# Shaping a minibinder to the active-site face of thioredoxin TrxC

Thioredoxin TrxC from Paracoccaceae posed a problem of mixed chemistry. Around its active-site cysteines, exposed tryptophan, proline and methionine lay beside open backbone and charged side chains, so a binder had to cover greasy surface without stranding polar groups. All structures here were computed, and each outcome reflects a model's assessment of the interface rather than a measurement.

Target sequence: MAEGLKLTCLECGQVNRVPADRLGSGPICGVCGATLADGRVREVDLAMLEKAARTDALPLVVDFWAPWCGPCRMMAPQYSEAAKALKGAARLVKLNTEEHPEAGSRYGIRGIPMLAAYRGGREAARQAGAMPAAGIVDWVRRAV

Starting binder, a minibinder of 64 residues: DIEEIMKEAGYYFGNIDDIKRSIEKTKELIEKVKNPEVRKILEESLEMLKERLKRKEAEALANQ

Here is the predicted structure of the unmutated complex.
Amino acid sequence: MAEGLKLTCLECGQVNRVPADRLGSGPICGVCGATLADGRVREVDLAMLEKAARTDALPLVVDFWAPWCGPCRMMAPQYSEAAKALKGAARLVKLNTEEHPEAGSRYGIRGIPMLAAYRGGREAARQAGAMPAAGIVDWVRRAV
Amino acid sequence: DIEEIMKEAGYYFGNIDDIKRSIEKTKELIEKVKNPEVRKILEESLEMLKERLKRKEAEALANQ
């Protein structure tokens, strides 16, 4: 019987099963060796976002951003702090909308930064606008 | 203050009018900001927006 929490490797896409009691032990992808849940923000493409949001046992949060968006860039260190604070509870990723122009229509995004939280394969919440780290952490904990 | 500027965030996607609005909003934020690290980020964003506008205007002209 396969046991453990499903986590999609955010580097190669492999679905890994990680026992819950090893989530804090620095689990790595069995295929590519990338860390699976280390509290660091990863950049993902649309295919990875959709797969991880659908598949993962941990909640997934995405920051839709672009390099030309000043408030997005100002939020980036706050989002990284939030990711560290939420280690083990949620994985935080970002998606560059300039590199993925279809993201706006696919996700109904009218402005950035936009945060979306996924749990159980579905969007649990979204929030437009930049937030400081404490606001991001609080918002995520309420949403998932 | 970074929190005040974060409250004003929220840029629209994609078309030339949206880019122009983003440029104006970024200029307004630069005028309000006192922190030089935040101002540098906003100034870099403004230059990227201006370059994005040039590309979009060139694309529109090429498609005529």

Each mutant was compared with its parent, the best design up to that point. Mutations were carried forward only when the mutant became the new parent.

## F13→L

The binder's loop residue F13, which lay against target T97, G104, I109 and I112, became leucine. The modelled interface improved, and this mutant became the parent. L13 contacted W68, I109 and I112 and gained a backbone hydrogen bond to R110. The smaller side chain may have let the loop settle closer.

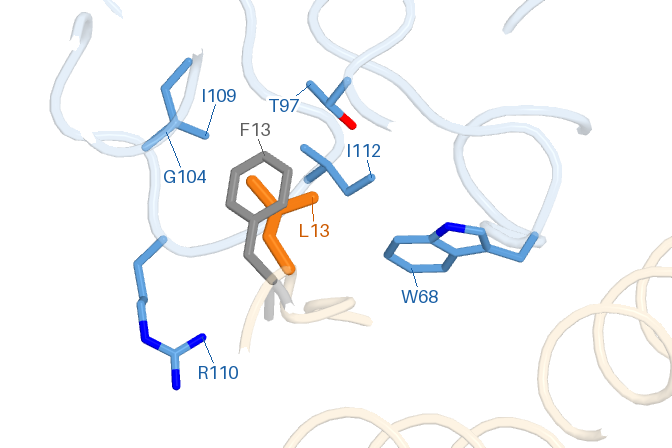
F13→L beside target W68, I109, R110 and I112, with the old side chain gray, the new one orange and target residues blue. The close-ups each come from a single predicted structure, whose polar contacts are dashed; the text goes by what most predictions agree on, which may be fewer bonds.

## E3→T, Y11→K, Y12→F

Binder E3 had touched target P132, while Y12 only grazed the surface. Y11 had covered W68, C69 and P71 and shared a backbone hydrogen bond with I112. The calculation strongly disfavored this mutant. T3 and K11 made little contact, and the backbone bonds to I112 and R110 passed to binder G10 and F12. The loop had apparently slipped by one residue, perhaps to avoid burying lysine.

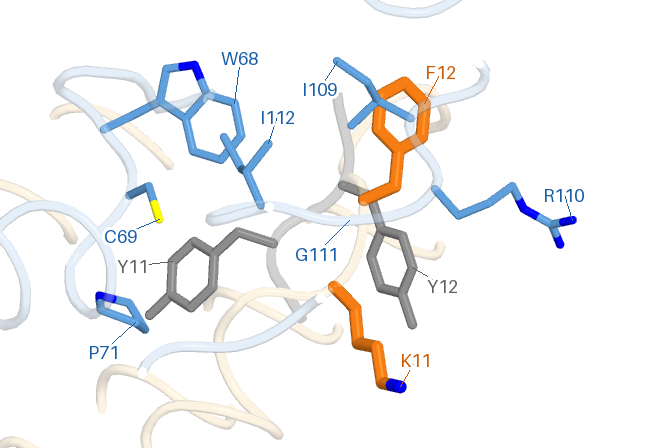
Y11→K and Y12→F near target W68, P71, R110 and I112.

## S45→D

In the binder's third helix, S45 had hydrogen-bonded to the backbone of target W68 and G70. Aspartate was predicted to impair binding severely, and the model found no reliable placement for the binder. A carboxylate is larger than a hydroxyl, cannot normally donate a hydrogen bond and is costly to bury, which probably explained the loss.

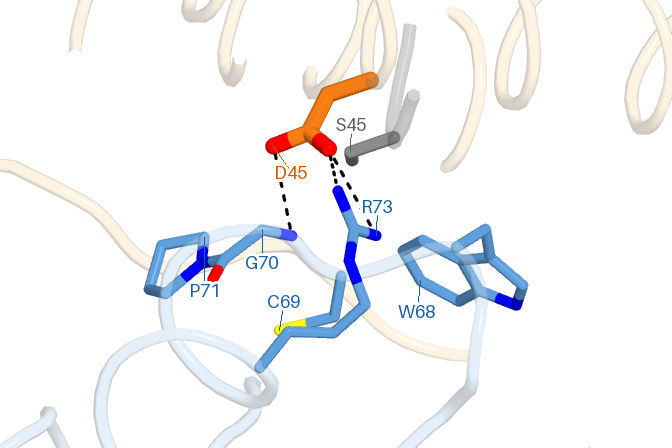
S45→D near target W68, G70 and R73.

## Y11→E, Y12→F, E44→A

These mutations replaced the binder's Y11 over target W68, C69 and P71, its loosely engaged Y12, and E44, the salt-bridge partner of R73. The modelled interface deteriorated sharply, leaving no trustworthy pose. Charge at position 11 was again a suspect, although the other mutations could have contributed.

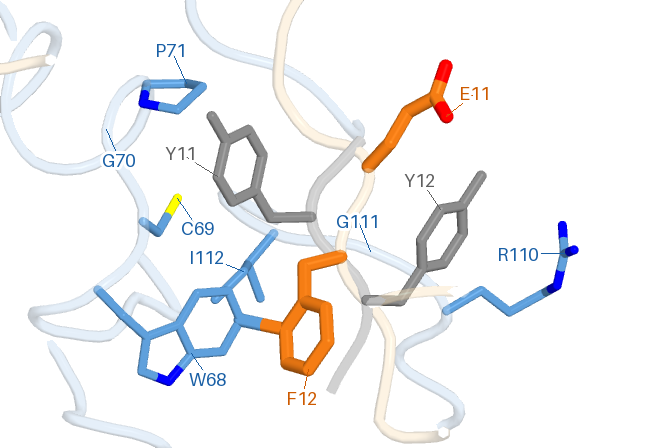
Y11→E and Y12→F near target W68, C69, P71 and I112.

## E3→L, A9→G, Y11→R

Binder E3 had rested on target P132, A9 on P71, and Y11 on the patch around C69. Together, the mutations were expected to reduce affinity. L3 kept its contact, but G9 nearly lost P71, R11 left the patch, and L13 lost its bond to R110. The patch seemed to reject charge, though glycine may also have loosened the loop.

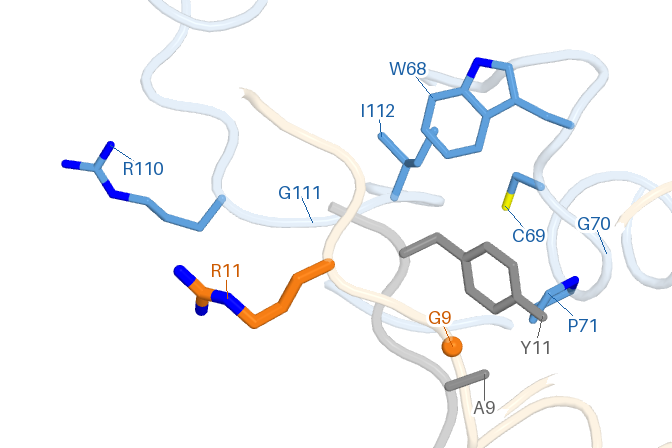
Y11→R and A9→G near target W68, P71, R110 and G111.

## L49→K

L49, in the binder's third helix, had leaned on target W68. Lysine was expected to hurt. It still reached the indole, but Y11 lost P71 and L13 lost its bond to R110. A charge beside this ring may have unsettled the neighboring loop.

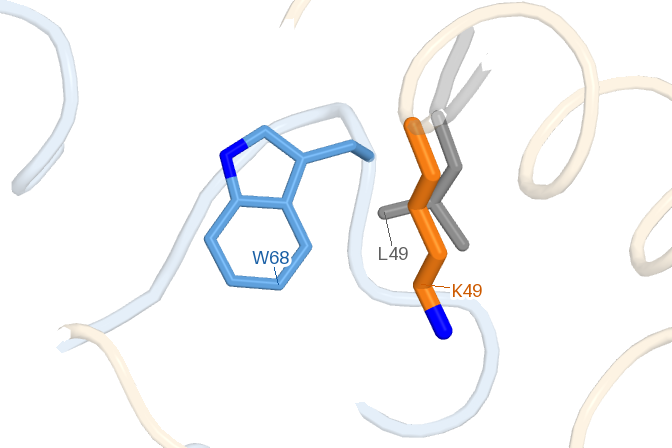
L49→K beside target W68.

## G10→P, Y11→M, Y12→R

Binder G10 and Y12 had only brushed the target, whereas Y11 held the W68, C69 and P71 patch. This combination was favored by the calculation and became the parent. P10 added contacts with target G111, I112 and A128, M11 preserved the tyrosine's contacts and backbone bond, and R12 stayed peripheral. Proline plausibly added surface and stiffened the loop, but no mutant isolated its effect.

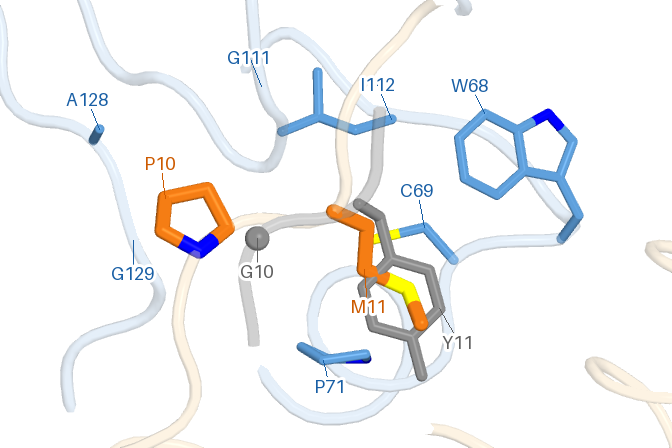
G10→P and Y11→M among target W68, P71, I112 and A128.

## S22→N

S22, in the binder's second helix, had no lasting contact with the target. Asparagine was predicted to improve binding and was carried forward. It only skimmed target W68, so the contacts did not explain the gain.

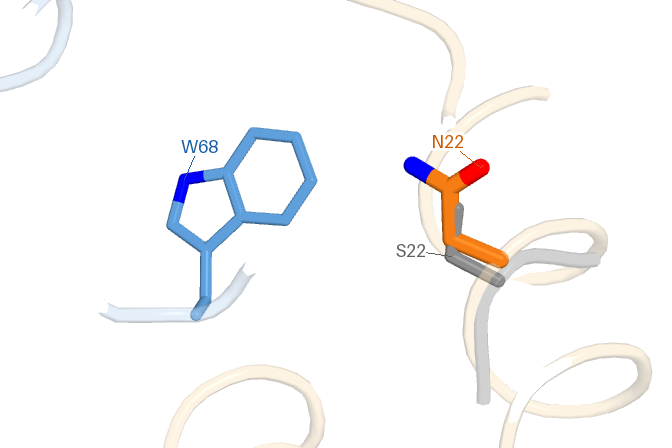
S22→N near target W68.

## L61→A

L61 lay near the binder's C-terminus, away from the target. Alanine left predicted binding essentially unchanged and was not retained. It made no contact either.

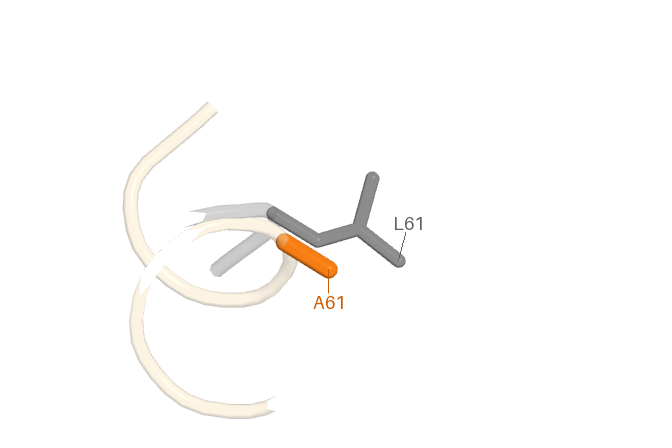
L61→A, with no target residue close enough to draw.

## I2→K, E28→R, K56→L

Of these binder residues, only I2 had touched the target, at Q78. The modelled interface deteriorated. K2 moved onto target M74, binder L42 lost G70, and R28 and L56 stayed clear. The contacts singled out no cause.

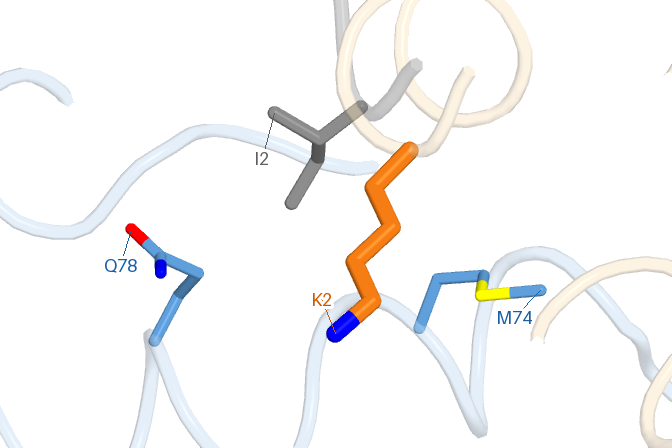
I2→K near target M74 and Q78.

## I2→T, E44→D, M48→L

Binder I2 had met target Q78, E44 had paired with R73, and M48 had covered P67 and W68. The calculation showed no clear preference, so the parent stayed. T2 shifted to M74 and L48 kept both contacts, while the shorter D44 gave up the salt bridge. Either that bridge mattered little or other changes offset its loss.

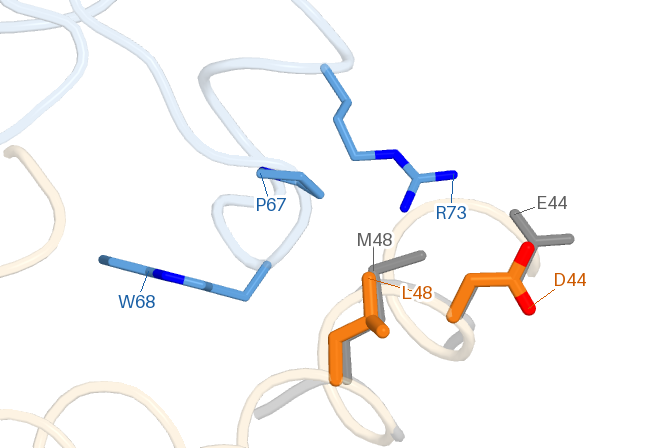
M48→L and E44→D near target P67, W68 and R73.

## L49→I

Binder L49, against target W68, was exchanged for its isomer. Expected affinity hardly moved, and leucine stayed. I49 kept the contact, suggesting that nonpolar character mattered more here than branching.

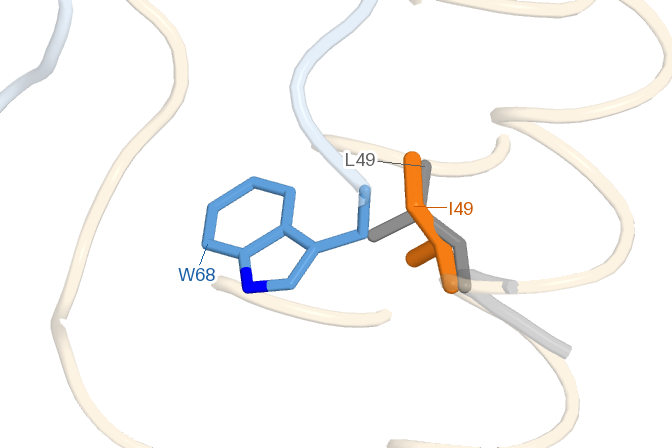
L49→I beside target W68.

## I2→A, L13→F, L29→V, R55→H

Binder I2 had touched target Q78, L29 had touched P71, and R55 had grazed E98. L13 had sat among W68, T97, I109 and I112. The mutant was expected to reduce affinity greatly. A2 moved to M74, V29 and H55 made no steady contact, and P10 lost I112. F13 touched more residues than leucine had and kept the R110 bond. Its bulk may have displaced P10, but the other mutations left the cause uncertain.

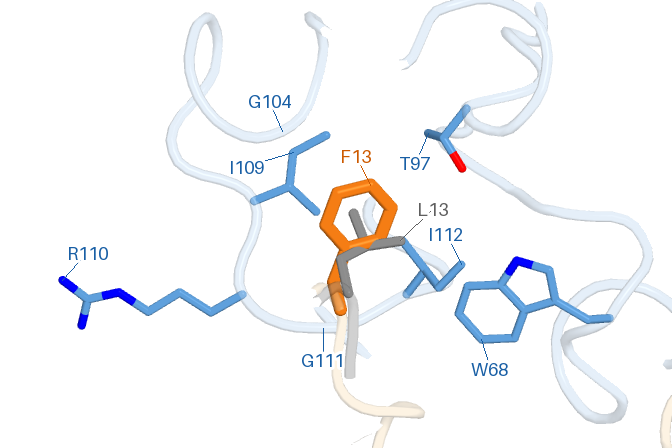
L13→F among target W68, T97, G104, I109 and I112.

## M6→F, I19→T, V33→A, K54→A

M6, in the binder's first helix, had contacted target A130, M131 and P132, while the other three residues were off the interface. The set was expected to enhance affinity and became the parent. F6 kept those contacts and extended to M74, M75 and Q78. An aromatic ring suits such a methionine-rich hollow, making F6 the likeliest contributor, although it was never tried alone.

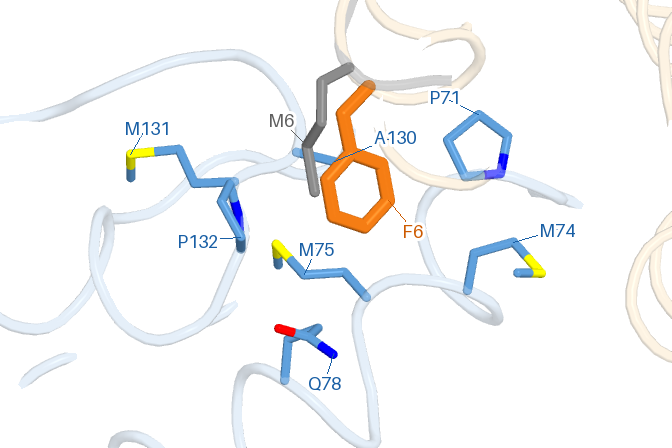
M6→F among target M74, M75, Q78, M131 and P132.

## F6→L, M48→F, R52→K, R55→Q

Binder F6 had filled that hollow, and M48 had covered target P67 and W68. R52 had lain on W68 and, like R55, formed a salt bridge with E98. Predicted binding was greatly impaired. L6 lost M74, Q78 and M131, and Q55 lost E98, while F48 and K52 kept their predecessors' contacts. An underfilled hollow and a missing charge pair were both plausible causes.

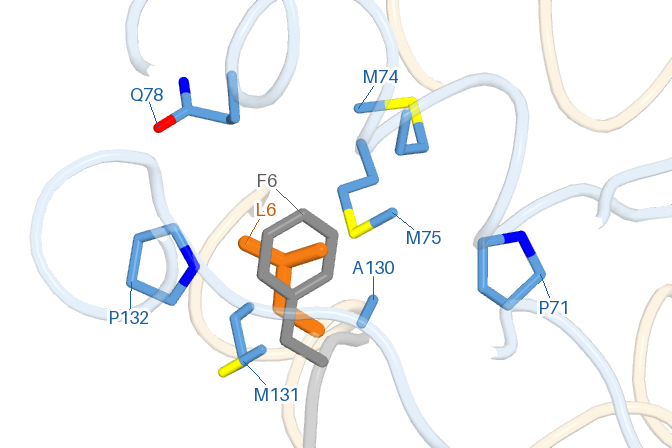
F6→L among target M74, M75, Q78, M131 and P132.

## P10→W, M11→W, R12→Q

Binder P10 had rested on target G111, I112 and A128, and M11 on W68, C69 and P71, with R12 at the margin. This mutant was heavily disfavored by the calculation. Both tryptophans kept the old contacts, but F6 lost Q78 and S45 lost its bond to G70. Two large indoles may have wedged the binder's helices out of position.

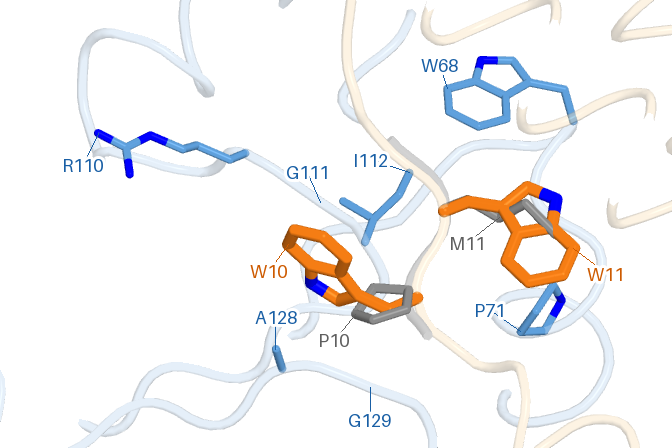
P10→W and M11→W near target W68, P71, R110 and I112.

## R52→K

Binder R52, lying on target W68 and paired with E98, now became lysine on its own. The modelled interface was about the same, and arginine stayed. K52 preserved both interactions, so this mutation alone was unlikely to explain the earlier loss in combination.

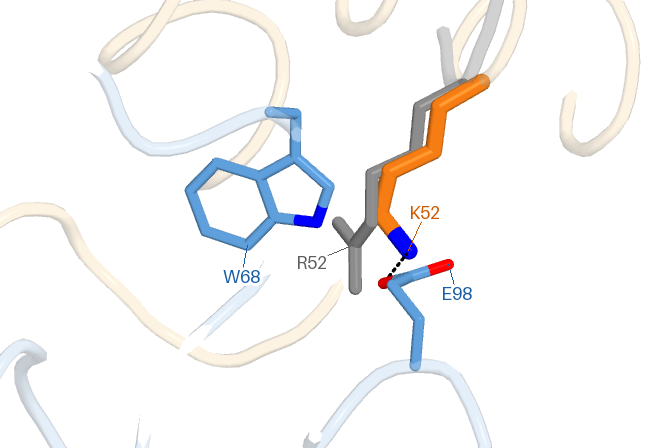
R52→K beside target W68 and E98.

## The resulting design

The best design carried M6→F, G10→P, Y11→M, Y12→R, F13→L, I19→T, S22→N, V33→A and K54→A. The calculation strongly favored it over the start and placed its interface with confidence.

Final binder: DIEEIFKEAPMRLGNIDDTKRNIEKTKELIEKAKNPEVRKILEESLEMLKERLARKEAEALANQ

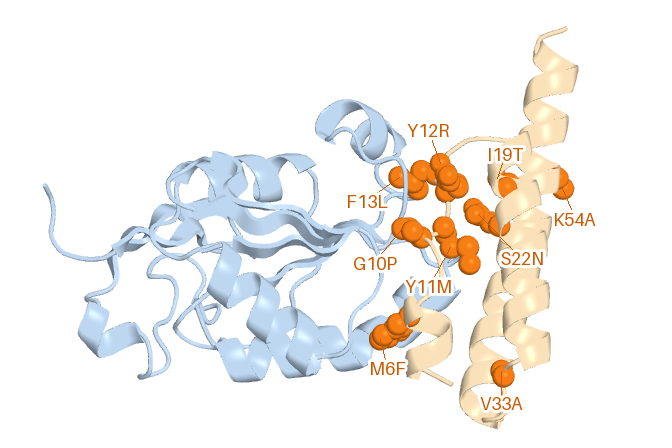
The whole final complex, with the target pale blue, the binder pale orange and side chains that differ from the start as orange spheres.

## What this target wants

The predictions favored a binder loop held to the target by backbone hydrogen bonds, from position 11 to I112 and from 13 to R110. The preferred side chains were proline at 10, an uncharged methionine or tyrosine at 11, and leucine at 13. Phenylalanine at 6 best covered the hollow formed by target M74, M75, M131 and P132. Only the leucine was established by a single mutation.

Along the binder's third helix, the predictions favored keeping a small serine at 45 by target G70 and nonpolar residues at 48 and 49 over W68. Either arginine or lysine at 52 served to pair with E98. The salt bridge from binder R55 was never tested alone, and the one from E44 was lost in one mutant without a net predicted cost.

The clearest things to avoid were aspartate at 45 and lysine at 49. Charge at 11, paired tryptophans at 10 and 11, and leucine at 6 were also suspect, though each appeared only alongside other mutations. More contacts did not reliably mean better predicted binding.